The site studied on nuclear transport factor 2 from Dictyostelium discoideum posed a mixed chemical problem: hydrophobic side chains lay among charged and polar groups, largely on strands and loops, and a binder had to cover the former without leaving the latter buried and unpaired. All structures and outcomes described here were computed, and none was verified experimentally.

Target sequence: MQSVDPQVVGVGKQFVEHYYGIFDSNRAGLTQIYQQQTTLTWEGKFLSGADAIVKHIVELPFQQTNRKINSIDCQQTYQPGIMITVTGTLIIDGEAKNQLKFVQVFNLASNNGSFLLINDFFRLVLD

Starting minibinder, 76 residues: SGYWEEFERILQMLLTNAKNITDPKERREMLESFLKFVAKHYSQTKEKYKNSDDPAVKLFLSRAEEIMADIRRLLQ

Predicted starting complex, target first:
């Protein structure tokens, strides 16, 4: 039976929990995760660098977000690193009925015993 | 600006999802909740930008009015 290395899955899930914990509590704190070399495509808009990315996220037309995670898939990459795909629902401004499905992809590059976020894709999805 | 266009797109996605709910009770509850959400943002935006001539804000407010009118018709 083939499966993904449990350590890869564990790292990927911990990253996702950490990322959304900051995003949903104090998204300005994402400056600790986004790097100068990171790129984000948000709903088709390309952004490069931590300052531009965090500014965009802070200025989103939501005051409060929460989410329910549906799936987290992780694979080791040959870069090396970890590719992570997340699906779930985004709950806007504490209104449980105001929900949108989303998909997000994180590409983490391995760097001297740690992982750096290099690429990020976010898209809202209709039901 | 892209901010107001993005916000309108989000509102249209929420409306589309609400209209596609098949259970009539759930659909009504969703539309009622969504109407409150749009009305709140509309009022806050209208007050904040009451002296603005920015065409993107004006267009957004007009589209939000259309969305609220559509929801009210669906709730009749």
């Amino acid at each position: 039976m083939q499966s993904v290395d449990p350590q890869v899955v564990g790292v990927g899930k911990q990253f996702v929990e950490h990322y959304y914990g900051i995003f949903d509590s104090n998204r300005a704190g994402l400056t600790q995760i986004y790097q100068q070399q990171t790129t984000l495509t948000w709903e088709g808009k390309f952004l490069s660098g931590a300052d531009a990315i965090v500014k965009h996220i802070v200025e989103l037309p939501f005051q409060q977000t929460n989410r329910k995670i549906n799936s987290i898939d992780c694979q080791q990459t040959y870069q090396p690193g970890i590719m992570i795909t997340v699906t779930g629902t985004l709950i806007i401004d504490g209104e449980a009925k105001n929900q949108l499905k989303f998909v997000q992809v994180f590409n983490l590059a391995s760097n001297n015993g740690s992982f750096l976020l290099i690429n990020d894709f976010f898209r809202l999805v209709l039901d | 600006s892209g901010y107001w266009e993005e916000f309108e797109r989000i509102l249209q996605m929420l409306l589309t999802n609400a209209k596609n709910i098949t259970d009539p009770k759930e659909r009504r509850e969703m539309l009622e909740s969504f109407l409150k959400f749009v009305a709140k943002h509309y009022s806050q935006t209208k007050e904040k930008y009451k002296n603005s001539d920015d065409p993107a804000v004006k267009l957004f407010l007009s589209r939000a009015e259309e969305i609220m009118a559509d929801i009210r018709r669906l709730l009749q």

Each trial mutated the reference, meaning the best design up to that point, and was compared with it.

Trial 1 changed T to M at position 16 and F to N at position 37. Binder T16 had rested on target L126, and binder F37 on target I92, D93 and N98. The prediction was a large reduction in binding, and the start remained the reference. The variant could not be placed reliably on the target. Loss of the aromatic ring was a plausible cause, but neither mutation was tested alone.

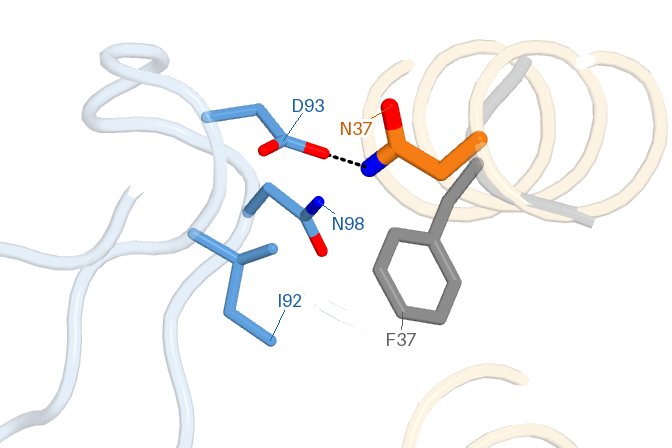
F to N at position 37 near target I92, D93 and N98, with the old binder overlaid on the new pose (old side chain gray, new orange, target blue). Each close-up shows one of several predicted models, with close polar atoms joined by dashes; a bond that most other predictions lack is treated as absent in the text.

Trial 2 changed L to M at position 14, in helix 1, where leucine had contacted target N98 and L100. The computed outcome was a loss of binding, and the mutation was dropped. Methionine kept both partners and other contacts appeared elsewhere, so the contacts did not explain the loss.

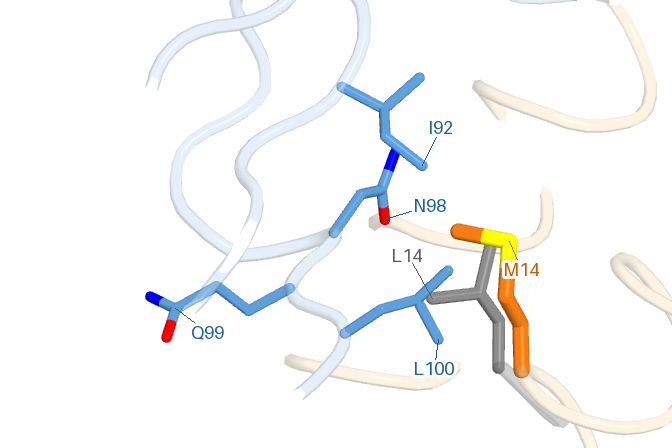
L to M at position 14, with target I92, N98, Q99 and L100.

Trial 3 changed H to F at position 41, in helix 2, where histidine had hydrogen-bonded to target D93. This binder was predicted to stick far worse than the reference and was discarded. Its bound position was uncertain. A bulky nonpolar ring probably made a poor neighbor for the carboxylate, offering no hydrogen bond in exchange for displaced water.

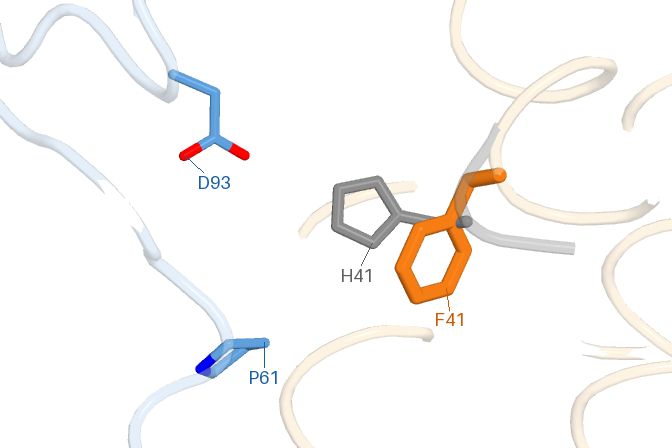
H to F at position 41, with target P61 and D93.

Trial 4 changed M to I at position 13, where methionine had lain against target L124 and L126. The substitution reduced predicted affinity and was not kept. No dependable complex emerged. The shorter, branched isoleucine may have been unable to reach across these leucines as flexible methionine did.

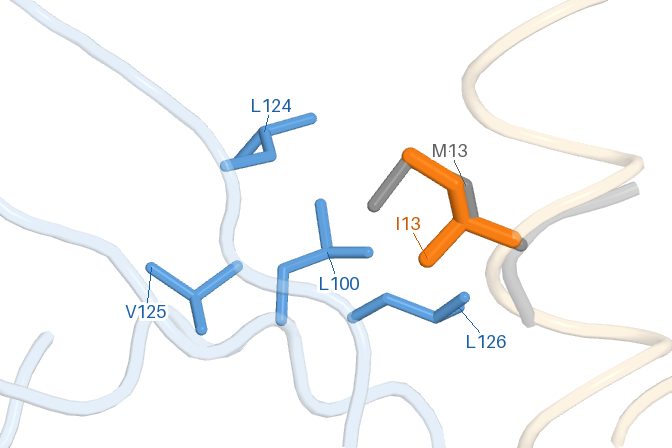
M to I at position 13, with target L100, L124, V125 and L126.

Trial 5 changed Q to L at position 44, a helix 2 site without persistent target contact. Modelling indicated essentially no effect on binding, and the reference stood. Leucine also found no stable partner, which probably accounted for the tolerance.

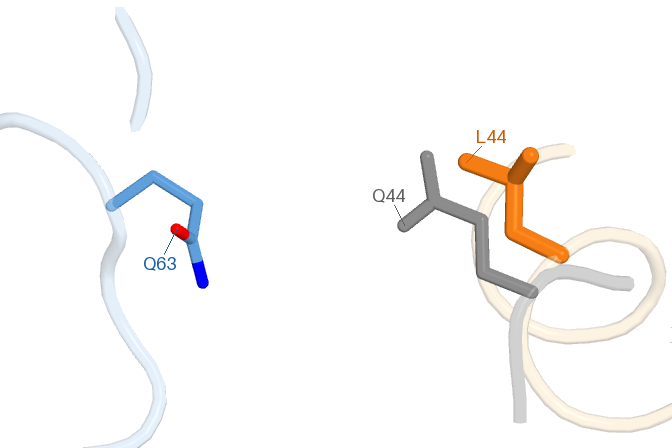
Q to L at position 44, with target Q63.

Trial 6 changed F to K at position 7, where the ring had leaned on target P61. The outcome was a predicted gain in binding, and the variant became the reference. Lysine preserved the proline contact, and binder M13 now reached target L100. The lysine's methylene groups may have supplied enough packing while its charged tip suited the surrounding water.

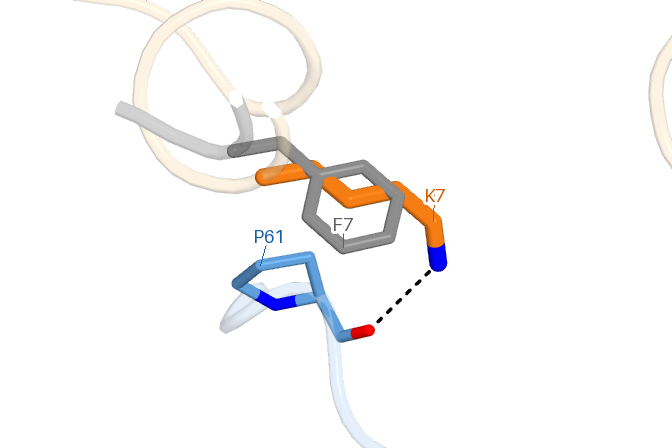
F to K at position 7, with target P61.

Trial 7 changed S to I at position 1 and Y to M at position 3. Binder S1 had only grazed target K45, whereas binder Y3 had covered target L60 and P61. The variant was expected to bind far less well than the reference and was rejected. Its contacts could not be assigned with confidence. Removal of the tyrosine ring seemed the likelier cause, although the mutations were not separated.

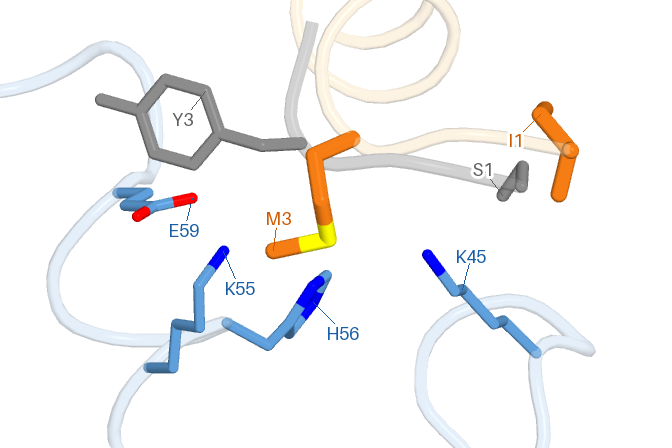
Y to M at position 3 and S to I at position 1, with target K45, K55, H56 and E59 and the old binder overlaid on the new pose.

Trial 8 changed L to M at position 14 and F to Y at position 37. Both old residues had touched target N98, and the leucine also target L100. The pair lowered computed affinity and was set aside. Methionine retained the leucine's partners, and tyrosine hydrogen-bonded to target D93 while contacting E95 and N98, but binder M13 lost target L100. Since the methionine had already been unfavorable alone, the tyrosine was not necessarily harmful.

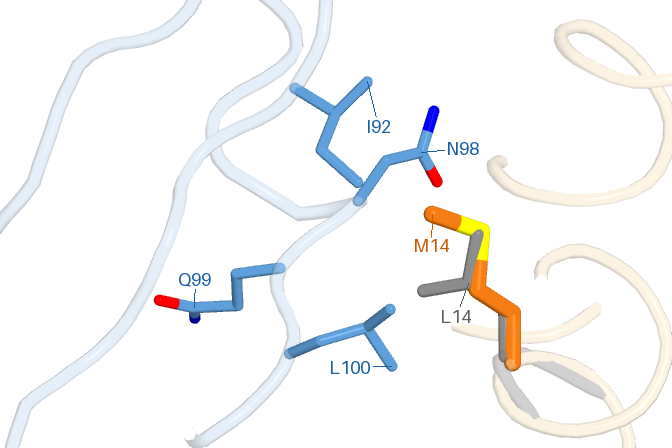
L to M at position 14, shown among target I92, N98, Q99 and L100.

Trial 9 changed E to Y at position 6, L to M at position 14 and N to R at position 20, all in helix 1. Binder E6 had hydrogen-bonded to target W42 and touched P61, binder L14 had met target N98 and L100, and binder N20 had lacked a regular partner. The prediction was enhanced binding, and all three mutations were carried forward. Tyrosine kept the hydrogen bond and spread over target W42, E43, L60 and P61. Methionine added target E95 and bonded through its own backbone to target N98, while arginine bonded to the backbone of target L126. Given methionine's earlier results, the broader aromatic packing, the arginine or both probably drove the gain.

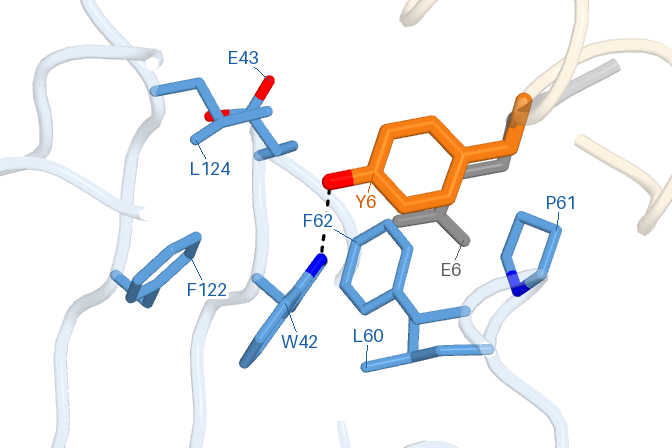
E to Y at position 6, with target W42, E43, L60, P61, F62, F122 and L124.

Trial 10 changed R to K at position 27 and F to L at position 34, both in helix 2. The arginine had made no lasting target contact, and the phenylalanine had only brushed target E95 and N98. The modelled outcome was a large gain in binding, giving a new reference. Neither new side chain engaged the target more than its predecessor. However, binder N17 gave up hydrogen bonds to target N98 and Q99 and, like binder R20, bonded to the backbone of target D127. Repacking within the binder may have repositioned helix 1, but neither mutation could be credited individually.

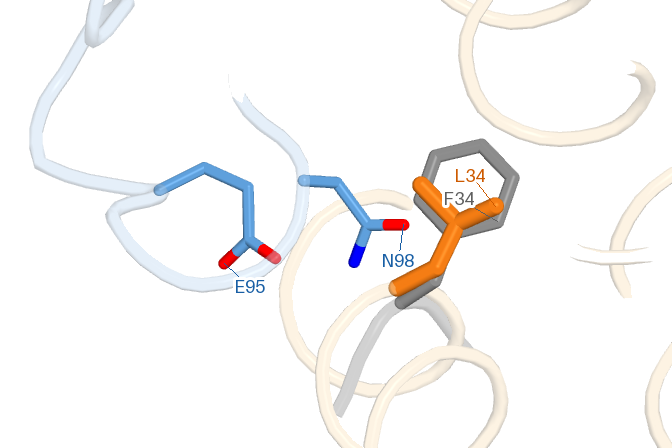
F to L at position 34, with target E95 and N98.

Trial 11 changed Q to E at position 44, where glutamine still had no consistent partner. This binder was predicted to stick about as well as the reference, which was retained. Glutamate likewise stayed unengaged, suggesting, together with the earlier leucine, that the chemistry here mattered little.

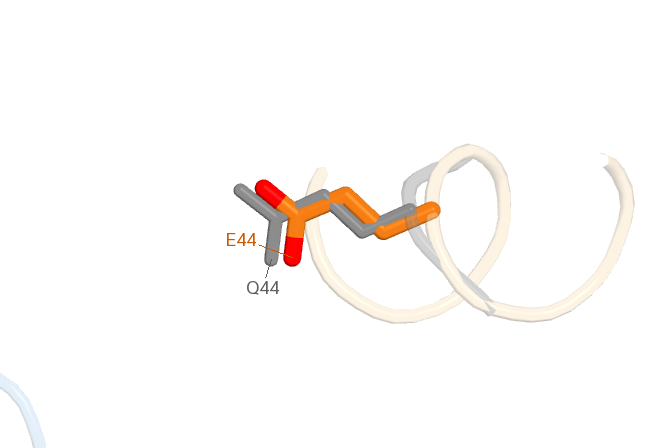
Q to E at position 44, with no target residue near enough to draw.

Trial 12 changed M to Q at position 30, S to A at position 33 and H to S at position 41. The methionine had contacted target K97 and N98, the serine had touched target K97 and hydrogen-bonded to E95, and the histidine had rested on target D93. The substitutions were neutral for predicted affinity and were not adopted. Glutamine preserved a hydrogen bond from the binder backbone to target N98, alanine still met target K97, and the new serine had no stable contact. Histidine thus appeared dispensable in this setting, implying that phenylalanine in trial 3 had suffered more from its nonpolar bulk than from a missing bond.

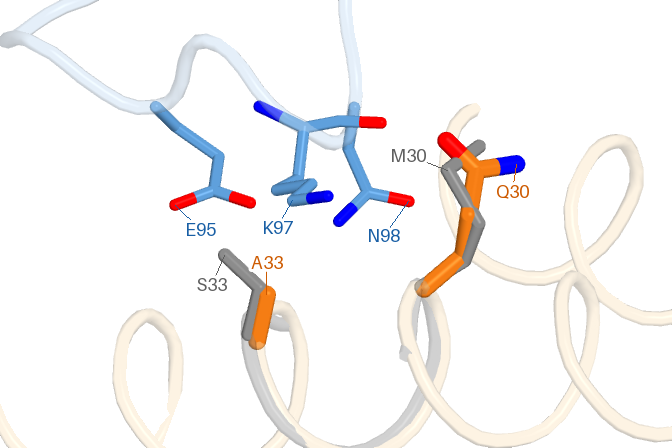
S to A at position 33 and M to Q at position 30, with target E95, K97 and N98.

Trial 13 changed I to E at position 21, a loop residue without sustained target contact. The calculation indicated slightly enhanced binding, and the mutation was kept. The glutamate did not engage the target either, but binder E26 formed a salt bridge with target K97, and binder Y3 reached target E59. The small benefit was presumably indirect.

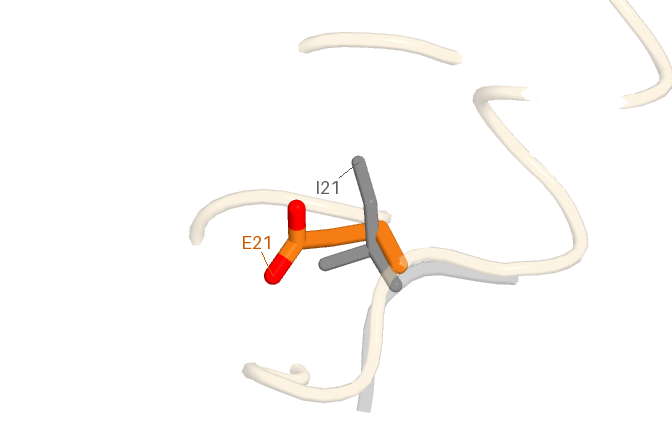
I to E at position 21, with no target residue within drawing range.

Trial 14 changed Y to L at position 6, M to R at position 30 and D to E at position 70. The tyrosine had hydrogen-bonded to target W42 and covered it along with E43, L60 and P61. The methionine's backbone had bonded to target N98, and the aspartate, in helix 3, had lacked a steady partner. The outcome was no real change in predicted binding, so the reference stayed. Leucine touched only target W42 and P61, while arginine added a salt bridge to target D127 and hydrogen bonds to target N98 and the K97 backbone. A loss at one site may have offset a gain at the other.

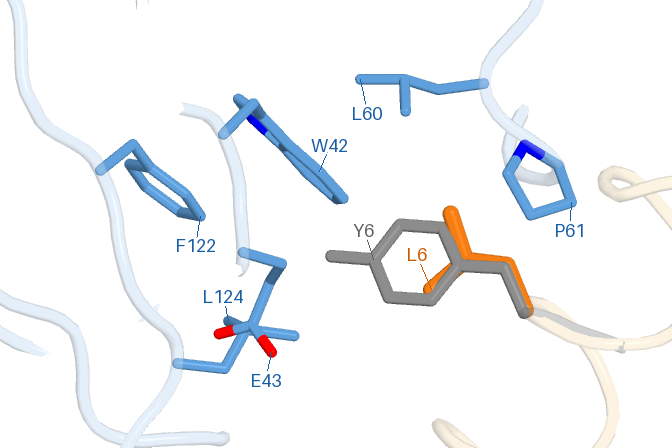
Y to L at position 6, with target W42, E43, L60, P61, F122 and L124.

The best design overall was that of trial 13, with a confidently modelled interface and far better predicted binding than the start.

Final sequence: SGYWEYKERILQMMLTNAKRETDPKEKREMLESLLKFVAKHYSQTKEKYKNSDDPAVKLFLSRAEEIMADIRRLLQ

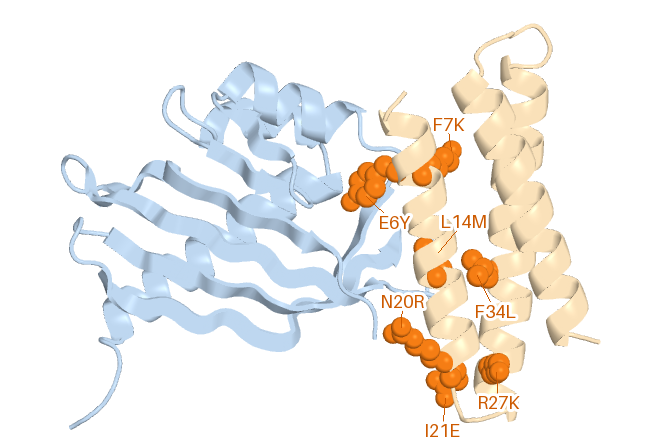
The final complex, with the target pale blue, the binder pale orange and side chains differing from the start as orange spheres.

The predictions favored a binder whose helix 1 carried most of the packing: tyrosines at positions 3 and 6 over target L60 and P61, isoleucine at 10 against target F62 and I92, flexible methionine at 13 along target L124 to L126, and a hydrophobic residue at 14 beside target L100. Lysine was preferred to phenylalanine at 7. Polar groups bordered this patch, with binder R9 paired to target E43, binder N17 and R20 to the target D127 backbone, and binder E26 and E29 to target K97. In helix 2, lysine at 27 and leucine at 34 were favored together, and F37 lay against target D93 and E95. The predictions argued against isoleucine at 13, phenylalanine at 41, methionine introduced alone at 14 and, less certainly, removal of the aromatic rings at 3 and 37.